Biochemist: The target is the serine-protein kinase RsbW.

Target sequence: MNNGRVLMANHQGRYVIKLTGDVRMALCTTIDSCLNTMVHDNAFESVTVDLTEAEGIDSTSLGLLAKISRVATPKMGQIPLLISSHADITRIVESMGFRDRVYTMITQQDLTDASSLQEADLVPLDESTARARVLEAHKILMSLNENNRRAFKDLVECIENQIN

Starting minibinder: EIIEFDLEALEEAMNGDDEDSREYLRDLARRGQRVIRTNDPEALESAIEFLEDAIEYLENADDDDRFYVKMSFISLLELFLFVLERYKRRNR

Predicted complex (target, then binder):
Amino acid sequence: MNNGRVLMANHQGRYVIKLTGDVRMALCTTIDSCLNTMVHDNAFESVTVDLTEAEGIDSTSLGLLAKISRVATPKMGQIPLLISSHADITRIVESMGFRDRVYTMITQQDLTDASSLQEADLVPLDESTARARVLEAHKILMSLNENNRRAFKDLVECIENQIN
Amino acid sequence: EIIEFDLEALEEAMNGDDEDSREYLRDLARRGQRVIRTNDPEALESAIEFLEDAIEYLENADDDDRFYVKMSFISLLELFLFVLERYKRRNR
């Protein structure tokens, strides 16, 4: 079992966020923390998401990647890059409607320098935060196209009707 | 509180399947419509069982509709497992 990891590099405002292993809901606060670092960096120029070492990715995590793009695109003036070379991961990301709408998808692994990546500080996840992030992530995915809206409508309603 | 799963999305995912596969998915969805409360561990365990069975049935998702339903169920399962683990640590 390969627990997921979040790594980040910043080269004078050019960010890389790399996800490795089994990328699941537990990382959502850590990913969100990376996003907050980026948006508060006045030197921010770009972000690239690297999925070349991801072994699995769930829809909550995909929604967080869409959130990164939603925030980064207006600052960059174009949609950011996503690197994916494993056929199964690429199919998952494409099936969610990401290609050319959320990310420019490429396969070139040489764009990321592993020696400059550092593991992001883990941000603990509690139950109320997990519910909020799952809800937020799926609402973002639903906004991308009608297929996603239909697919996740019930999940969102389920979470919204729960009492903590 | 009541958690209800959307039969419409599940029926869309099984569109074009033979009658046996459709009946299986309907049975899974019917079980998921039972009252499920995330702060009640028995209801939560029942919801987890439904989701695990539904995900297994959808494991070889070959089309986009089944893929989307599978991803939604995986995300909900992970949330429910997280909540159940926290509940057990506080009470048992």
């Amino acid at each position: 079992m390969n627990n997921g990891r979040v790594l980040m590099a910043n080269h004078q405002g050019r960010y890389v966020i790399k996800l490795t292993g089994d990328v699941r809901m537990a990382l959502c606060t850590t990913i969100d923390s990376c996003l907050n670092t980026m948006v508060h960096d006045n030197a921010f120029e770009s972000v690239t998401v690297d999925l070349t070492e991801a072994e699995g990715i769930d829809s909550t995590s995909l929604g967080l990647l869409a959130k990164i793009s939603r925030v980064a695109t207006p600052k960059m003036g174009q949609i950011p890059l996503l690197i994916s070379s494993h056929a199964d991961i690429t199919r998952i990301v494409e099936s969610m409607g990401f290609r050319d709408r959320v990310y420019t998808m490429i396969t070139q692994q040489d764009l990321t320098d592993a020696s400059s990546l550092q593991e992001a500080d883990l941000v603990p996840l509690d139950e109320s935060t997990a519910r909020a992030r799952v809800l937020e992530a799926h609402k973002i995915l639903m906004s991308l196209n009608e297929n996603n809206r239909r697919a996740f409508k019930d999940l969102v309603e389920c979470i919204e009707n729960q009492i903590n | 509180e009541i958690i209800e799963f959307d039969l419409e999305a599940l029926e869309e995912a099984m569109n074009g399947d033979d009658e046996d596969s459709r009946e299986y998915l309907r049975d899974l969805a019917r079980r998921g419509q039972r009252v499920i409360r995330t702060n009640d561990p028995e209801a939560l365990e029942s919801a987890i069982e439904f989701l695990e069975d539904a995900i297994e049935y959808l494991e070889n998702a070959d089309d986009d509709d089944r893929f989307y339903v599978k991803m939604s169920f995986i995300s909900l399962l992970e949330l429910f497992l997280f909540v159940l683990e926290r509940y057990k640590r506080r009470n048992r």

Structural biologist: Every structure and binding outcome here is a computed prediction rather than a measurement.

Biochemist: What happens with the binder substitutions D18Q in helix 2 and M71L in helix 4?

Structural biologist: Together they are predicted to boost binding, and become the running best. Q18 grazes target R150, whereas D18 has no lasting contact. L71 keeps methionine's contact with target S59 but leaves D58. The binder also shifts, placing its R22 against target D154 and its E59 in a salt bridge with target R24. Neither substitution can take sole credit.

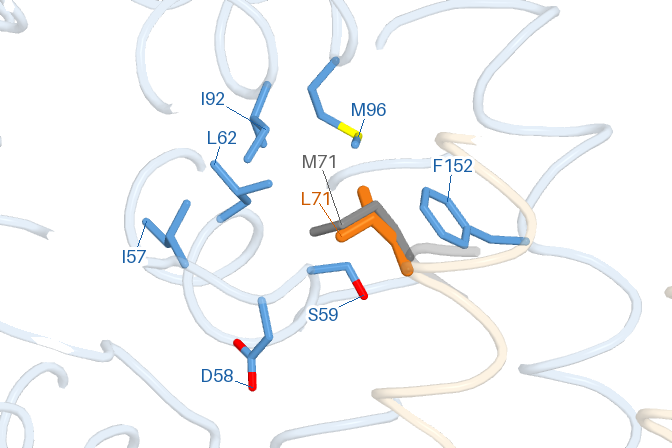
M71L near target D58, S59 and F152, with the old side chain gray, the new one orange and target residues blue. These views use one predicted model apiece and draw its polar contacts as dashes; the text goes by what most predictions agree on, which may be fewer bonds.

Biochemist: What about F67Q in helix 4?

Structural biologist: It is predicted to diminish binding. Phenylalanine lies against target I92, S95 and M96, while glutamine retains only I92. A polar amide probably suits this largely hydrophobic patch less well.

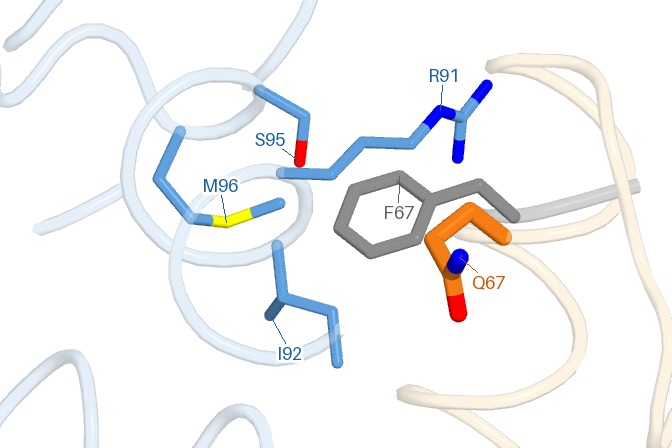
F67Q beside target I92, S95 and M96.

Biochemist: And R22N in helix 2 with S72Q in helix 4?

Structural biologist: The prediction is diminished binding. N22 replaces arginine's salt bridge to target D154 with a hydrogen bond. Q72 keeps serine's hydrogen bond to the target's A151 backbone and adds contact with F152. Either lost charge or added bulk could be responsible.

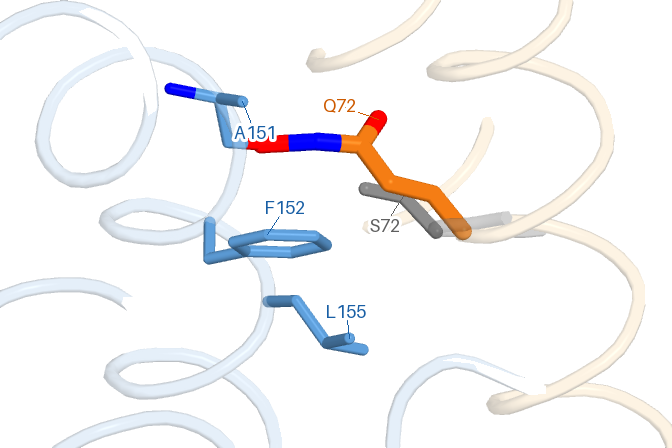
S72Q near target A151, F152 and L155.

Biochemist: How does S72K fare alone?

Structural biologist: It is predicted to diminish binding sharply. No reliable bound arrangement emerges, so I can only infer that a long, charged side chain fits poorly where serine bonds to target A151.

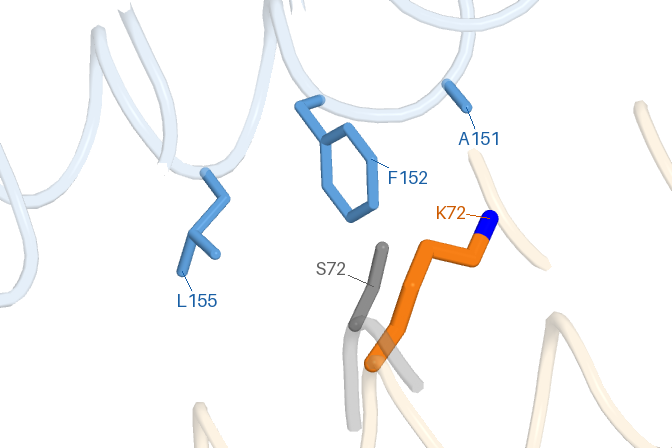
S72K with target A151, F152 and L155.

Biochemist: What does F80Y do in helix 4?

Structural biologist: Predicted binding is greatly diminished. F80 rests against target Q162, but with tyrosine the binder cannot be placed confidently. The added hydroxyl may be hard to accommodate, though the contacts don't establish that.

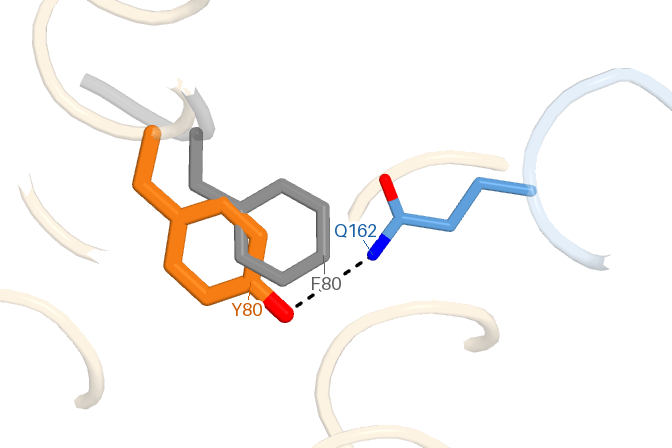
F80Y beside target Q162.

Biochemist: And V83L, a turn further along?

Structural biologist: That is predicted to diminish binding. Leucine, like valine, touches only target E127. Elsewhere, binder helix 2 rearranges its contacts, and salt bridges from binder E59 and D64 to target R24 and R91 disappear. The extra bulk seems to disturb the fit without finding new partners.

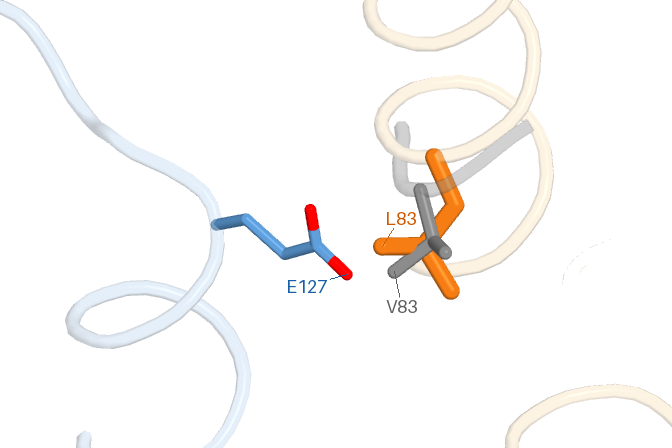
V83L beside target E127.

Biochemist: What comes of R86H, also in helix 4?

Structural biologist: It is predicted to diminish binding substantially, leaving the binder's placement uncertain. Arginine lies along target D126 and E127; shorter, mostly neutral histidine is probably a poor match for that acidic pair.

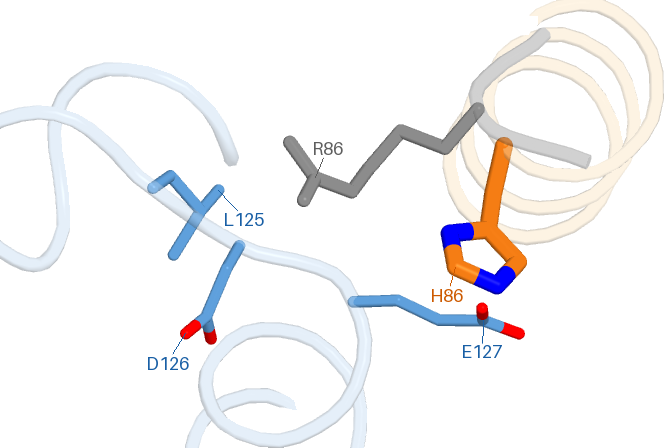
R86H near target L125, D126 and E127.

Biochemist: How about R22K together with S72I?

Structural biologist: This pair is predicted to diminish binding. K22 still touches target D154, but without the salt bridge. I72 contacts target A151 and F152 but cannot make serine's hydrogen bond, and binder S75 loses its bond to target H138. The trials at 72 all fit a preference for small serine, although only S72K isolates that position.

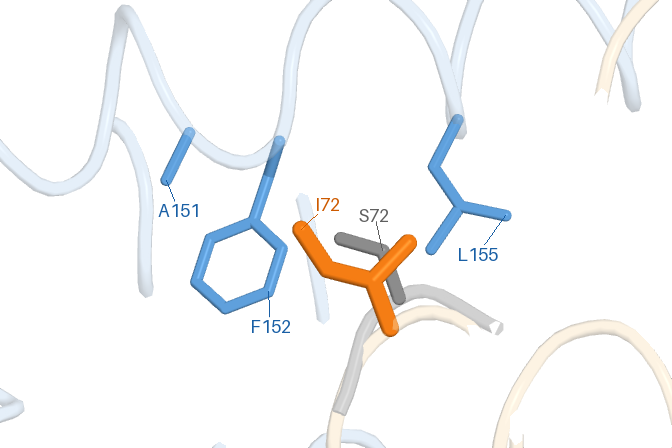
S72I near target A151, F152 and L155.

Biochemist: What happens with V83F?

Structural biologist: It is predicted to boost binding greatly, and joins the running best. The ring keeps target E127 and reaches A130 and I163, while binder S72 and E78 gain contacts with target L155 and M25, respectively. Phenylalanine apparently spans a gap that neither valine nor leucine bridges.

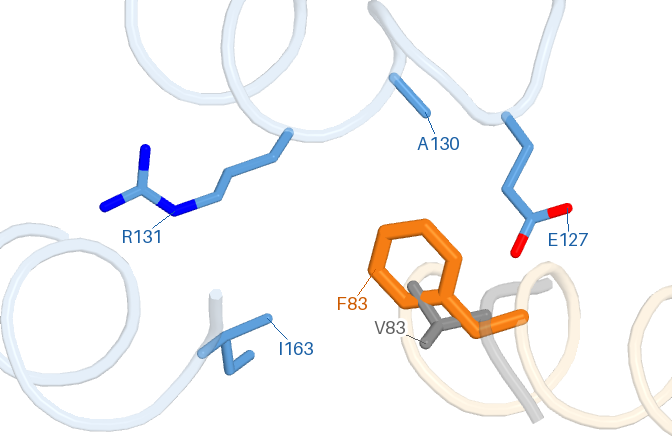
V83F among target E127, A130, R131 and I163.

Biochemist: And A29S with R30K, in helix 2?

Structural biologist: Together they diminish predicted binding markedly. A29 sits against target Q162, whereas S29 hydrogen-bonds to the backbone of target D154 and C158. K30 loses arginine's light touch on Q162. Binder F67, Y68 and F80 each lose a hydrophobic contact, suggesting that the new bonds come at the expense of helix 4's fit. The two substitutions' effects can't be separated.

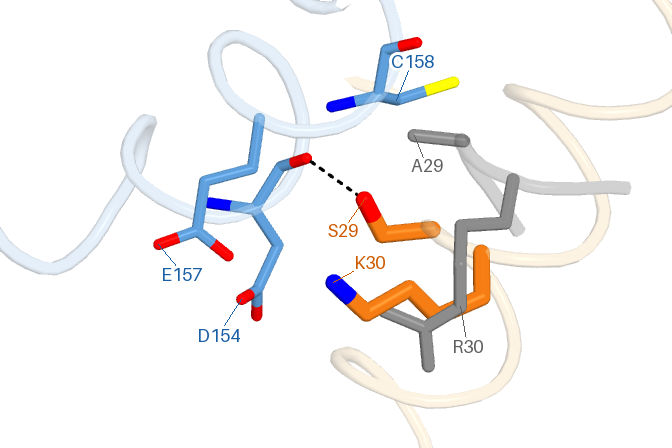
A29S and R30K near target D154, E157 and C158, with the old binder overlaid on the new pose.

Biochemist: What does Y68L do in helix 4?

Structural biologist: It is predicted to diminish binding severely. Tyrosine hydrogen-bonds to target N148 and the S95 backbone while nestling against M96, N147, A151 and F152. Leucine retains some packing but loses those bonds and F152. This site seems to need both ring and hydroxyl.

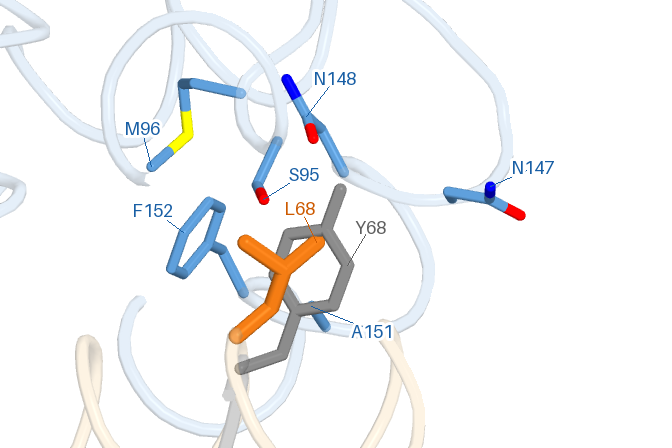
Y68L among target S95, M96, N148 and F152.

Biochemist: And F82M, in the same helix?

Structural biologist: Binding is predicted to diminish. Phenylalanine covers target M25, L125, D126, E127 and A130. Methionine misses D126 and A130, and binder R90 loses its salt bridge to target E127. A flexible chain probably covers this surface less well than a broad ring.

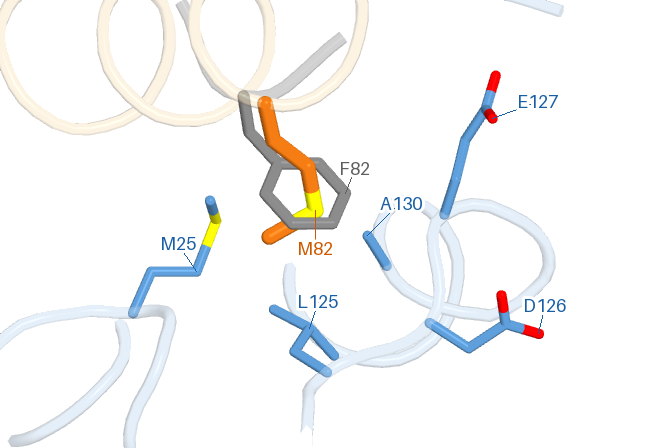
F82M near target M25, L125, D126 and A130.

Biochemist: How does L76Y fare, midway along helix 4?

Structural biologist: It is predicted to diminish binding. Tyrosine presses against target L155, C158 and I159, which leucine only brushes. Despite some gains elsewhere, binder L25, S72 and E78 lose contacts with target D154, L155 and M25, respectively. The larger ring may displace its neighbours.

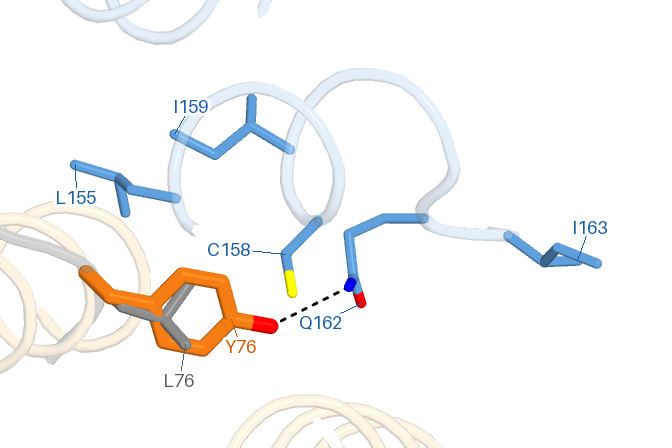
L76Y beside target L155, C158 and I159.

Biochemist: What about F82A?

Structural biologist: This diminishes predicted binding. Alanine keeps only a glancing contact with target M25, and the salt bridge from binder R90 to target E127 again disappears. Both replacements at 82 point to the value of the ring's coverage.

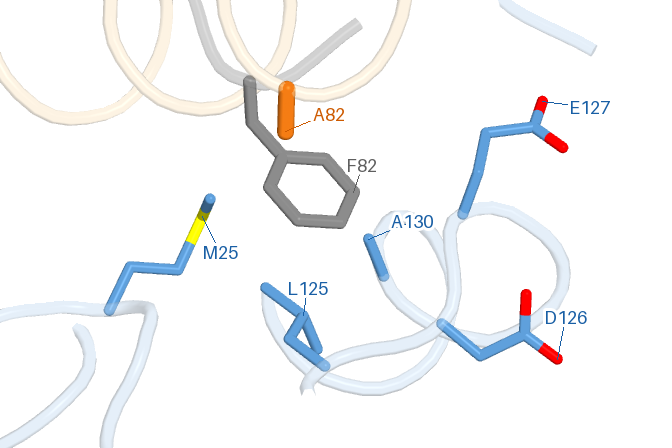
F82A near target M25, L125, E127 and A130.

Biochemist: And Q33F in helix 2?

Structural biologist: It is predicted to diminish binding strongly. Glutamine skims target Q162, I163 and N164; phenylalanine settles against C158, I159 and Q162. Binder R22 and L25 lose target D154, and binder A29 loses Q162, so accommodating the ring may pull helix 2 out of position.

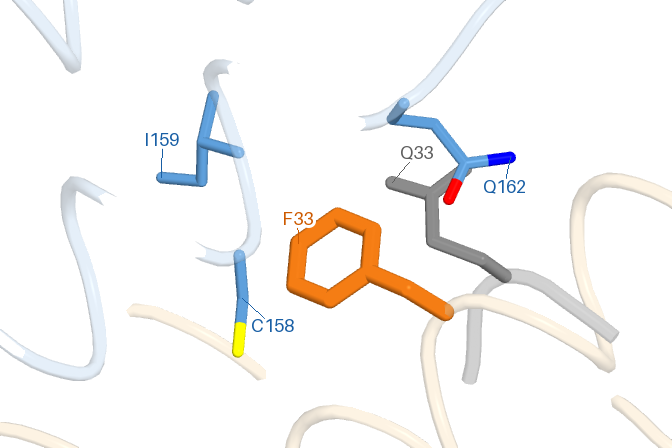
Q33F near target C158, I159 and Q162, with the old binder overlaid on the new pose.

Biochemist: What does its neighbour G32Y do?

Structural biologist: It is predicted to boost binding, and is carried into the running best. Neither residue contacts the target steadily, so direct contacts don't explain this. Replacing flexible glycine may stabilize helix 2. Elsewhere, binder R86 gains contact with target D126 and a bond to the L125 backbone, while binder S72 and F82 each lose a contact.

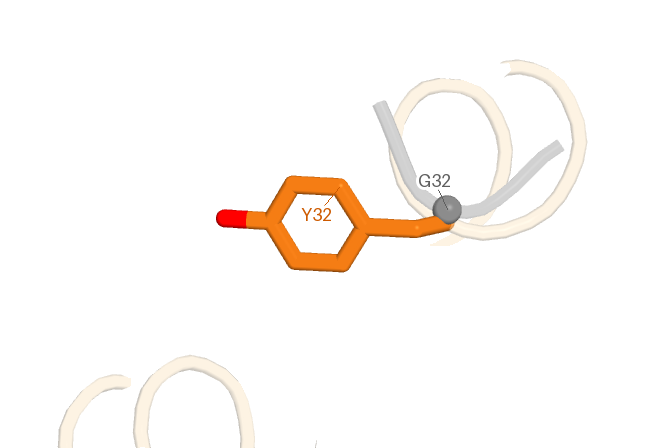
G32Y, with no target residue near enough to be drawn.

Biochemist: How about E78A in helix 4?

Structural biologist: Predicted binding is sharply diminished, with no dependable pose. Glutamate forms a salt bridge with target R24 and touches M25 and D58. Losing those interactions probably outweighs any relief of repulsion from the acidic D58.

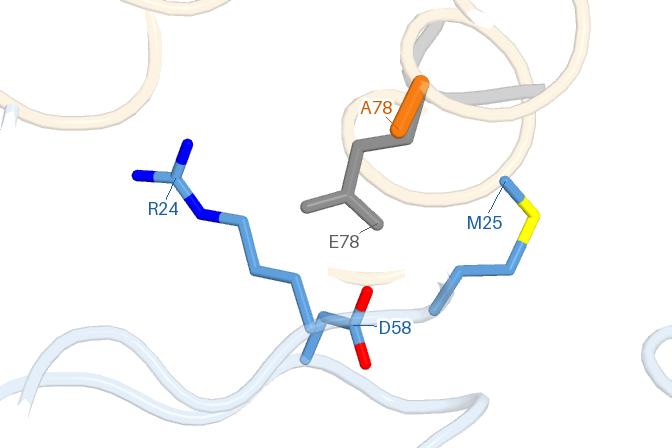
E78A beside target R24, M25 and D58.

Biochemist: Which design is best overall?

Structural biologist: The one carrying D18Q, G32Y, M71L and V83F, which is predicted to bind far better than the start: EIIEFDLEALEEAMNGDQEDSREYLRDLARRYQRVIRTNDPEALESAIEFLEDAIEYLENADDDDRFYVKLSFISLLELFLFFLERYKRRNR

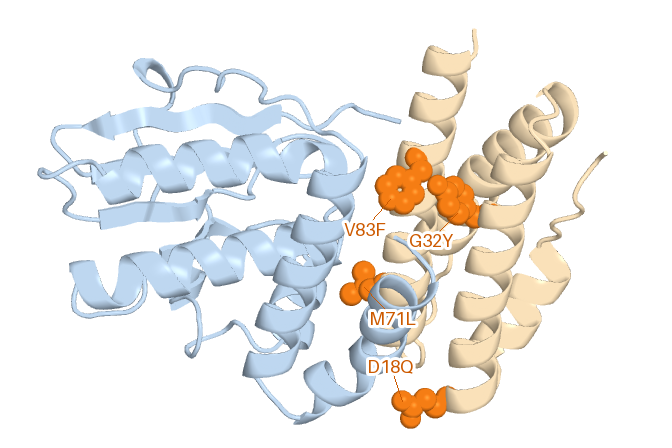
The whole final complex, with the target pale blue, the binder pale orange and side chains differing from the start as orange spheres.

Biochemist: So what does this target want from a binder?

Structural biologist: The predictions favor an interface carried by aromatic residues on binder helix 4: F67 against target I92 and M96, Y68 bonding to target S95 and N148, and F80, F82 and F83 covering the surface around target M25, A130 and I163. They also favor complementary charges, with binder E78 facing target R24, and binder R86 facing target D126 and E127. Helix 2 appears to support this from alongside target D154 to Q162, and does better with tyrosine than glycine at 32.

They disfavor larger replacements for binder Q33, S72 and L76, a hydroxyl on F80, and removal of those rings or charges. New local contacts often accompany weaker predicted binding when established ones are lost, so judge each substitution across the whole interface.